# Mutations in a minibinder against bacterial 3-dehydroquinate dehydratase

This site on bacterial 3-dehydroquinate dehydratase posed a mixed chemical problem. It combined an exposed strand, whose backbone offered hydrogen bonds, with nonpolar side chains to be shielded from water and flanking helices rich in arginine.

Target sequence: MKILVLNGPNLNLLGTREPEIYGHETLADIETEMKAVCPEVEIEFRQSNAESDLITWIGAARGQFDGIIINPAALTHTSLGVCDALKAVADVVPAVEVHLSNTHKREEIRHTSLTASACIGQIMGFQGFGYTLALRALVNRLERS

Starting minibinder, 63 residues: QSSIQRLLDLVKDTVKEFLEREGINSLDDKDVELDEEKRELFLYLEHKDKEYTVFFHLDDDNQ

Predicted complex (target, then binder):
């Protein structure tokens, strides 16, 4: 089983900016924990500040990955392109959306997220641990038959 | 048994490890909401002035 983990704009700065909001973990720390928790799952981490990179990676995931975990960052609220890419592969490559913090209640978050409708679910507010929770949920979903 | 029960189990299992790490001993039914018309199941949690949300769409009945 191979999972693609995608990280949007500015997430390369995790661990150095606003740690009271986002915690002290870097993306590398999050990747290390996810691999330790599910060592039998092949995990590939990517980050870009460019919307086009995320769109291209999502579209190419079909036939290469079994699932996606995505933190779209600010693109959550602005990118129909990311949303459409996720929808285009959703039959074959289900996605779970993750956010480090929860700045809104569930109804409001659902209305303001363009990408959430393209995912099988969302996990928010758990800081870096949310990625591990998303991996658990996605593996469970994929192993049902 | 049902797709609703499987989704409820998925949501509870998803947060279980977090609850254990934070020392949160209980999650009552008022923190879990099912919207059958929208085909969504939500868990909403507040802890230490932080808010957490998990939701999943119901699967198609093909399982």
């Amino acid at each position: 089983m191979k999972i693609l983990v995608l990280n949007g704009p500015n997430l390369n700065l995790l661990g150095t900016r606003e740690p009271e909001i986002y915690g002290h973990e870097t993306l590398a720390d999050i990747e290390t924990e996810m691999k330790a928790v599910c060592p039998e799952v092949e995990i590939e981490f990517r980050q870009s500040n460019a919307e086009s990179d995320l769109i291209t990676w999502i579209g190419a995931a079909r036939g290469q990955f079994d699932g996606i975990i995505i933190n779209p960052a600010a693109l959550t609220h602005t990118s129909l392109g990311v949303c459409d890419a996720l929808k285009a592969v959703a039959d074959v490559v289900p996605a779970v959306e993750v956010h480090l913090s929860n700045t809104h209640k569930r109804e409001e978050i659902r209305h303001t997220s363009l990408t959430a409708s393209a995912c099988i679910g969302q996990i928010m507010g758990f800081q870096g641990f949310g990625y591990t929770l998303a991996l658990r949920a996605l593996v469970n979903r994929l192993e049902r038959s | 048994q049902s797709s609703i029960q499987r989704l409820l189990d998925l949501v509870k299992d998803t947060v279980k490890e977090f609850l254990e790490r934070e020392g949160i001993n209980s999650l009552d039914d008022k923190d879990v909401e099912l919207d059958e018309e929208k085909r969504e199941l939500f868990l909403y949690l507040e802890h230490k002035d932080k808010e957490y949300t998990v939701f999943f769409h119901l699967d198609d009945d093909n399982q």

In the starting model, the binder's third strand paired with target Ile120, Gln122 and Met124. Its first helix lay across target Phe126, Phe129 and Leu133, and its other strands faced target Arg106 and Arg110. All structures were generated computationally, and their effects on binding were predicted, not measured. In each round, a script mutated the running best.

## Round 1: F18Y and Y44F

Binder Phe18, in the first helix, lay against target Phe126 and Phe129, while binder Tyr44, in the second strand, grazed target Arg106. The predicted effect of F18Y and Y44F on target binding was a large improvement, and the variant became the running best.

Tyr18 kept both aromatic partners, and Phe44 made no steady contact. Along the binder helix, Leu7 reached target Ala137, Thr14 met target Phe129 and hydrogen-bonded to target Arg136, and Glu17 left Phe129. The helix may have settled more favorably, although neither mutation could be credited alone.

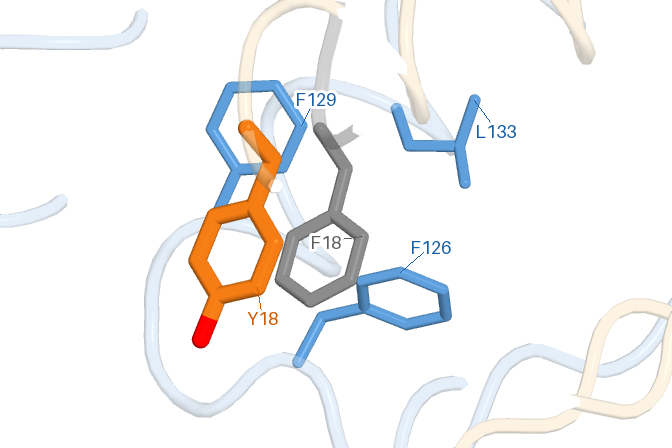
F18Y is shown with target Phe126, Phe129 and Leu133, with the old side chain gray, the new one orange and target residues blue. Only one of the repeated predictions is pictured each time, with dashes for its possible hydrogen bonds; a bond that most other predictions lack is treated as absent in the text.

## Round 2: R6Q and E51K

Binder Arg6, in the helix, had no steady partner, and binder Glu51, in the third strand, lightly touched target Asn102, Lys105, Met124 and Gly125. As a result of R6Q and E51K, predicted affinity decreased sharply, and both were discarded.

The variant could not be placed reliably on the target. Repulsion between the new lysine and target Lys105 was one possible cause.

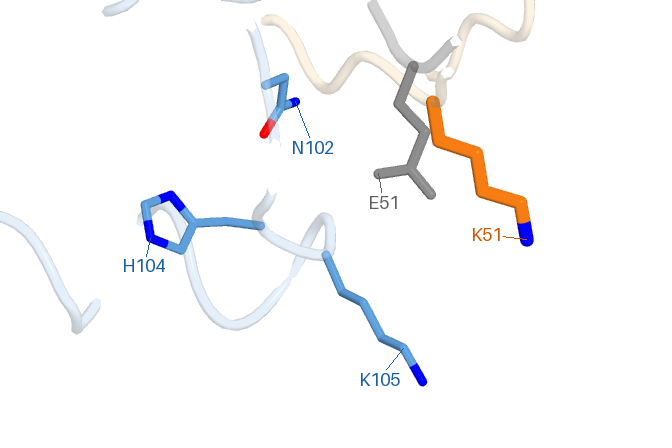
E51K is overlaid on the earlier pose, beside target Asn102, His104 and Lys105.

## Round 3: E17G and Y18L

In the binder helix, Glu17 formed a salt bridge with target Arg136, and Tyr18 rested on target Phe126 and Phe129. The predicted consequence of E17G and Y18L was greatly weakened binding, so the running best stood.

No dependable bound arrangement emerged. Glycine removed the bridging charge and tends to destabilize helices, while leucine lacks an aromatic face; either could have contributed.

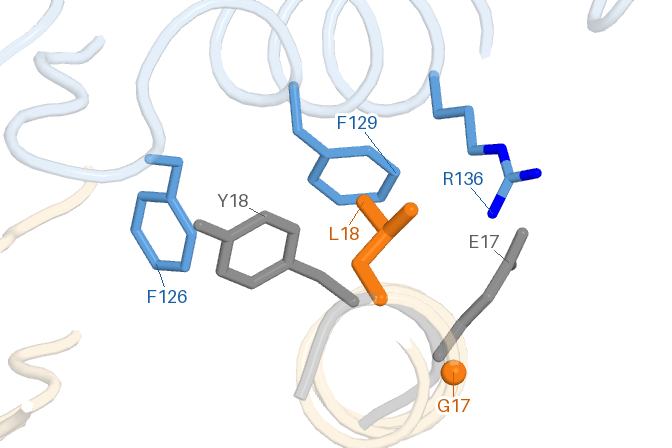
Y18L and E17G are overlaid on the earlier pose, with target Phe126, Phe129 and Arg136.

## Round 4: L10R and F56I

Binder Leu10, in the helix, contacted target Arg136, Ala137 and Asn140. Binder Phe56, in the third strand, sat against target Val96, Gly121, Ile123 and Ala137. For the L10R and F56I variant, modelled binding deteriorated severely, and it was dropped.

Its position on the target was uncertain. Arginine may have brought a like charge toward target Arg136, and isoleucine may have underfilled the nonpolar patch.

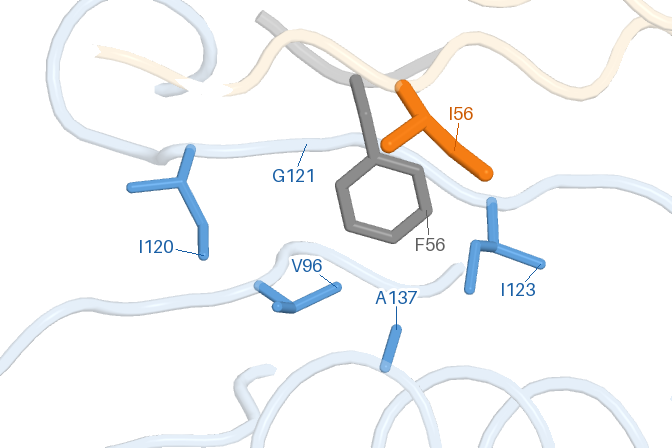
F56I is overlaid on the earlier pose, with target Val96, Ile120, Gly121, Ile123 and Ala137.

## Round 5: H57S

Binder His57, in the third strand, shared a backbone hydrogen bond with target Ile120. The computed effect of H57S on target binding was a large impairment, and histidine was retained.

The complex could not be modelled with confidence. Serine can form the same backbone bond, so the loss suggested a role for the histidine side chain, perhaps in covering Ile120 or steadying the strand.

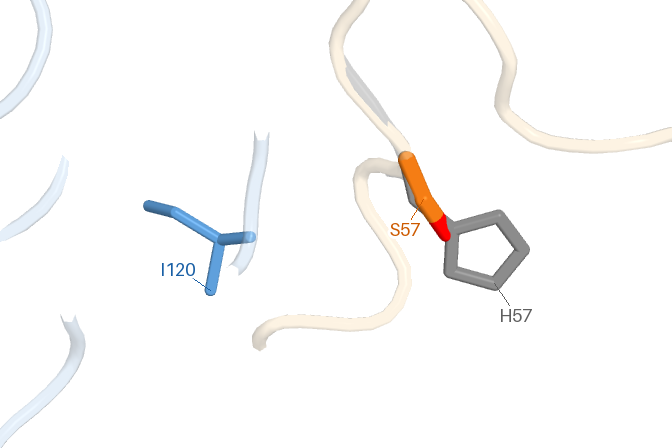
H57S is shown beside target Ile120.

## Round 6: R6L and F56M

Binder Arg6 lacked a stable contact, whereas binder Phe56 covered the patch around target Val96 and Ile123. As a result of R6L and F56M, expected affinity fell steeply, and neither was kept.

No reliable binding mode was found. Together with round 4, this suggested that the patch preferred a flat ring to an aliphatic chain, although a second mutation confounded each comparison.

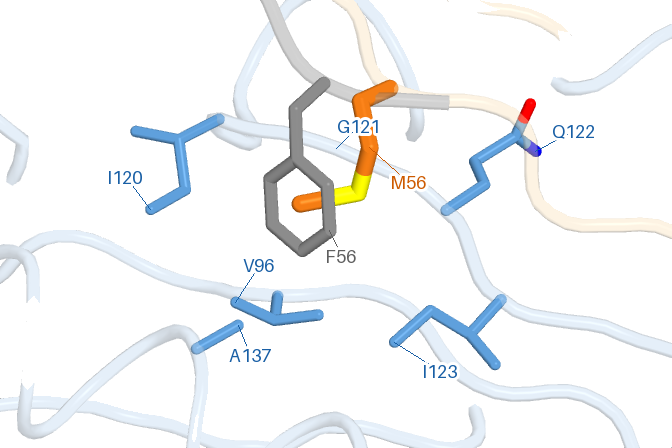
F56M is shown with target Val96, Ile120, Gly121, Gln122, Ile123 and Ala137.

## Round 7: D60L

Binder Asp60, in the loop after the third strand, made no lasting contact with the target. The consequence of D60L was much weaker predicted binding, and the running best was unchanged.

The variant had no well-defined placement, and the contacts did not explain the loss.

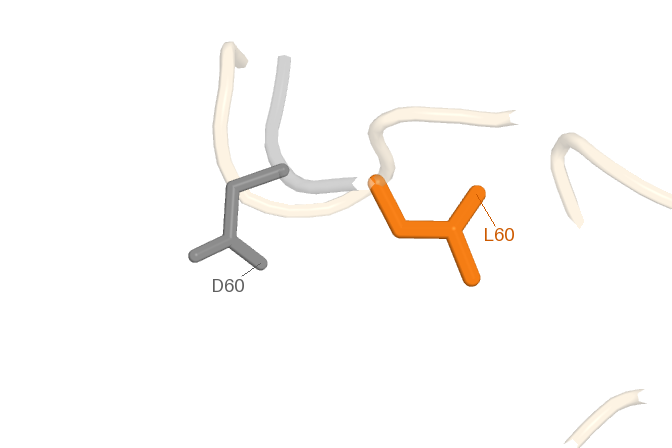
D60L is overlaid on the earlier pose, with no target residue close enough to draw.

## Round 8: D59P

Binder Asp59, in the same loop, had paired with target Arg141 at the start but had no steady partner in the running best. For the D59P variant, binding was predicted to deteriorate greatly, and aspartate stayed.

The bound geometry was uncertain. Proline restricts the backbone and lacks an amide hydrogen, which may have distorted the end of the adjacent strand.

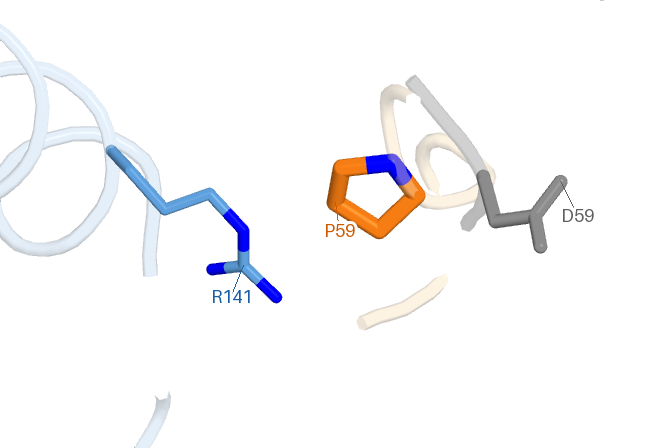
D59P is shown near target Arg141.

## Round 9: F55Y

Binder Phe55, in the third strand, leaned on target Arg110 and formed a backbone hydrogen bond with target Gln122. The predicted effect of F55Y on target binding was an improvement, and it was carried forward.

Tyr55 kept the backbone bond but showed no steady packing against Arg110 in this model. A hydroxyl may have suited these polar surroundings, although no new contact accounted for the gain.

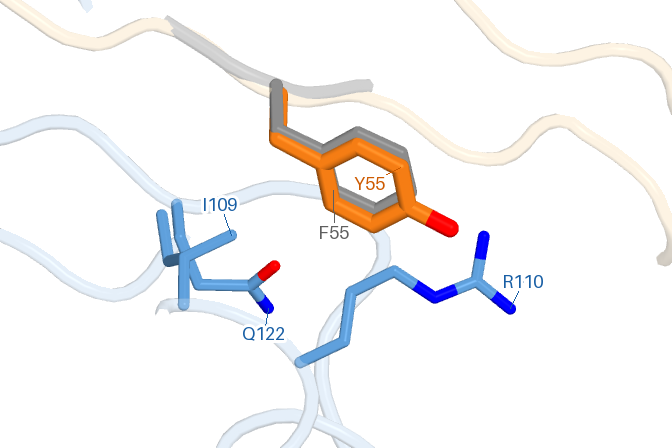
F55Y is shown with target Ile109, Arg110 and Gln122.

## Round 10: V15D and V54L

Binder Val15, in the helix, and Val54, in the third strand, both touched target Phe126, and Val54 also met target Ile123. As a result of V15D and V54L, computed affinity decreased greatly, and the pair was rejected.

No trustworthy complex resulted. Burying aspartate against a phenyl ring would be costly, and the larger leucine may have crowded the same area.

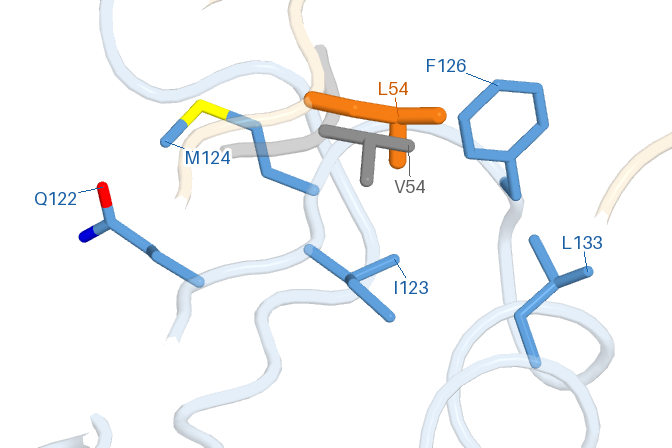
V54L is shown with target Gln122, Ile123, Met124, Phe126 and Leu133.

## Round 11: E51L

Binder Glu51, in the third strand, now lay against target Asn102. The modelled consequence of E51L was strengthened binding, and the mutation joined the running best.

Leu51 retained that contact and added target Thr103. An uncharged side chain probably fitted this target loop at a lower cost in lost hydration, a reading also compatible with the lysine result in round 2.

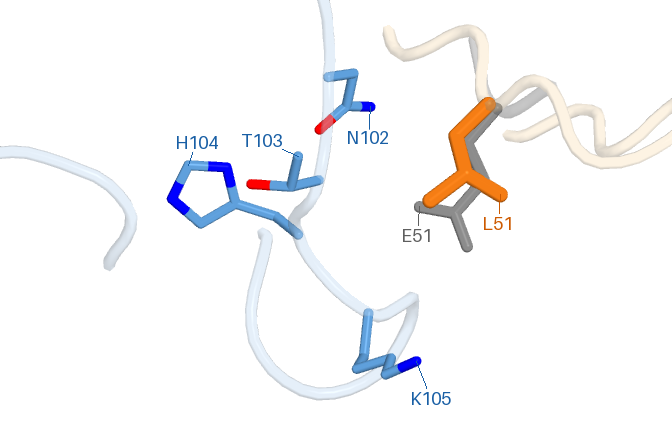
E51L is shown with target Asn102, Thr103, His104 and Lys105.

## Round 12: R6Q and Y18L

In the binder helix, Arg6 sat near the like charge of target Arg144, and Tyr18 covered target Phe126 and Phe129. For the R6Q and Y18L variant, predicted binding deteriorated sharply, and the running best remained.

The binder could not be positioned reliably. Both Leu18 variants had now fared poorly, consistent with a need for the ring. However, so had every variant lacking Arg6, and neither position was mutated alone.

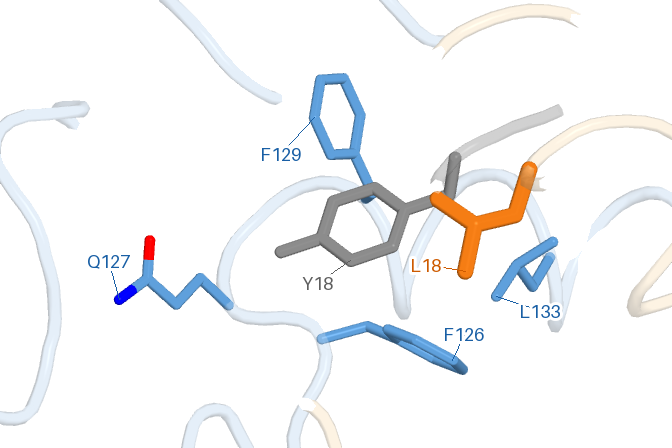
Y18L is shown with target Phe126, Gln127, Phe129 and Leu133.

## Round 13: L58K

Binder Leu58, at the end of the third strand, only brushed target Arg141. The expected effect of L58K on target binding was a large impairment, and leucine was kept.

Lys58 touched Arg141 just as lightly. Binder Arg6 and Leu51 gained contacts with target Arg144 and Lys105, respectively, but binder Glu33 and Glu40 lost their salt bridges to target Arg106 and Arg110, and binder Phe42 left target Ile109. A positive charge beside Arg141 may have shifted the sheet.

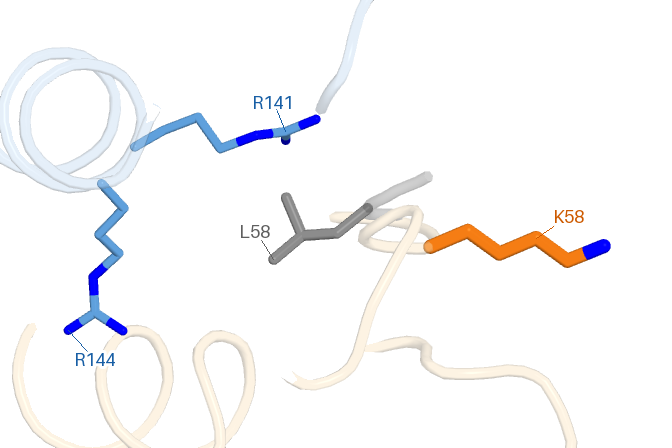
L58K is shown with target Arg141 and Arg144.

## Round 14: T53E and Y55Q

In the binder's third strand, Thr53 hydrogen-bonded to target Asn102 and the Met124 backbone and touched target Ile109. Binder Tyr55 paired with target Gln122 and, in this model, contacted target Arg110. As a result of T53E and Y55Q, predicted affinity dropped steeply, and neither was adopted.

The hydrogen bonds survived, Glu53 lay against Met124, and binder Asp59 bridged to target Arg141. However, the mutated residues lost Ile109 and Arg110, and binder Glu33, Glu40 and Phe42 lost the same contacts as in round 13. Strand pairing apparently could not compensate for poorer side-chain packing.

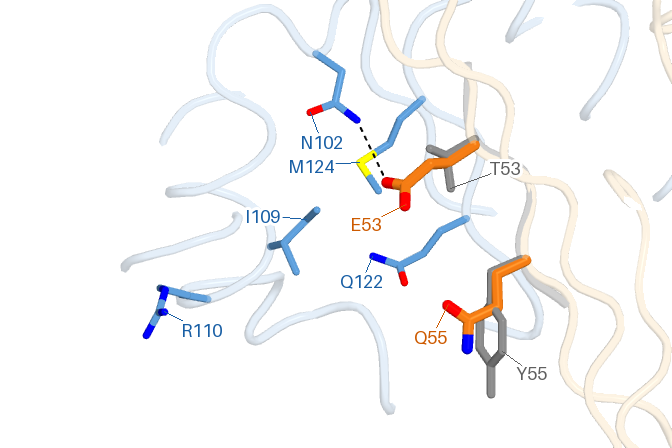
T53E and Y55Q are shown with target Asn102, Ile109, Arg110, Gln122 and Met124.

## Round 15: D29E and D31I

Binder Asp29 and Asp31, in the first strand, had no persistent target contacts. The computed consequence of D29E and D31I was stronger binding, and both entered the running best.

Ile31 settled against target Arg106, which Glu29 grazed, and binder Arg21 gained contact with target Phe129. Binder Glu33 lost its salt bridge to Arg106. Packing along the arginine's aliphatic stem may have outweighed that loss, although the mutations were not separated.

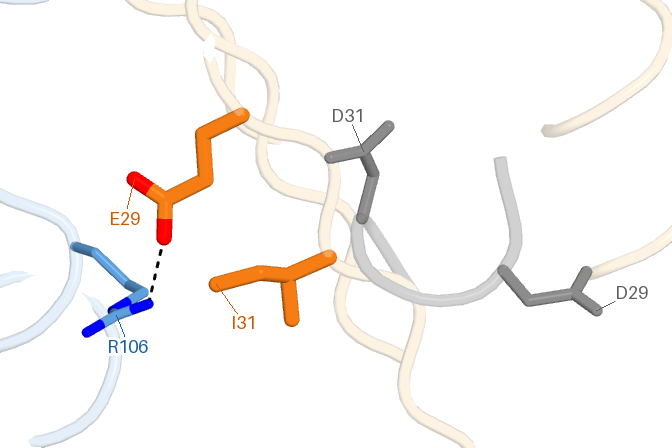
D31I and D29E are shown with target Arg106.

## Round 16: L7V

Binder Leu7, in the helix, rested on target Ala137. For the L7V variant, binding was predicted to deteriorate, and leucine was retained.

Val7 made only glancing contact with target Ala137 and Asn140. The shorter side chain probably fell short of the surface, and valine is also less suited to helices.

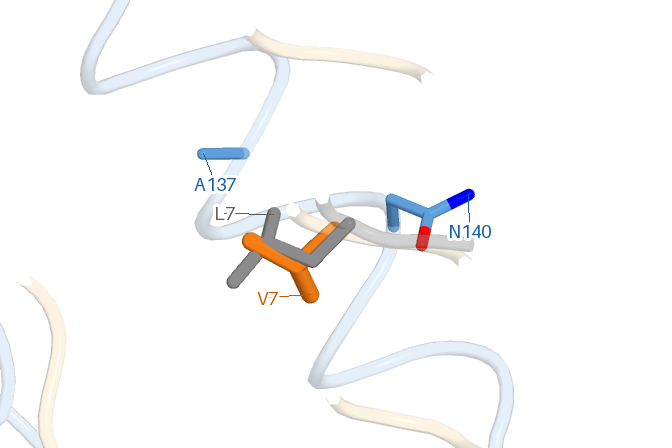
L7V is shown with target Ala137 and Asn140.

## The final design and the target's preferences

The best design came from round 15 and carried F18Y, D29E, D31I, Y44F, E51L and F55Y. Its predicted binding was far better than that of the starting design, and its interface was modelled with confidence.

Final sequence: QSSIQRLLDLVKDTVKEYLEREGINSLDEKIVELDEEKRELFLFLEHKDKLYTVYFHLDDDNQ

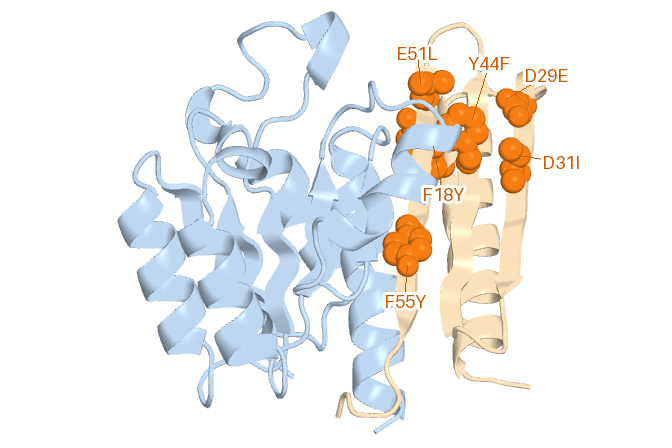
The final complex is shown with the target pale blue, the binder pale orange and side chains that differ from the start as orange spheres.

The predictions favored a binder strand whose residues 53, 55 and 57 paired with the backbone of target Met124, Gln122 and Ile120. Along it, they favored leucine at 51, tyrosine at 55 and histidine at 57 and, on the weaker evidence of paired mutations, threonine at 53, valine at 54 and phenylalanine at 56.

In the binder helix, the favored pattern comprised leucines at 7 and 10, a small nonpolar residue at 15 and an aromatic ring at 18 against target Phe126 and Phe129. Binder Thr14 and Glu17 supplied polar partners for target Arg136, and binder Arg21 paired with target Glu33. On the sheet, hydrophobic side chains at 31, 42 and 44 lay against target Arg106.

The predictions disfavored variants that introduced charge at binder positions 10, 15, 53 or 58, placed lysine at 51, or removed the rings at 18, 55 or 56, although most of these carried a second mutation. They also argued against shortening binder Leu7 and against proline at 59 or leucine at 60, even though that loop made little contact with the target.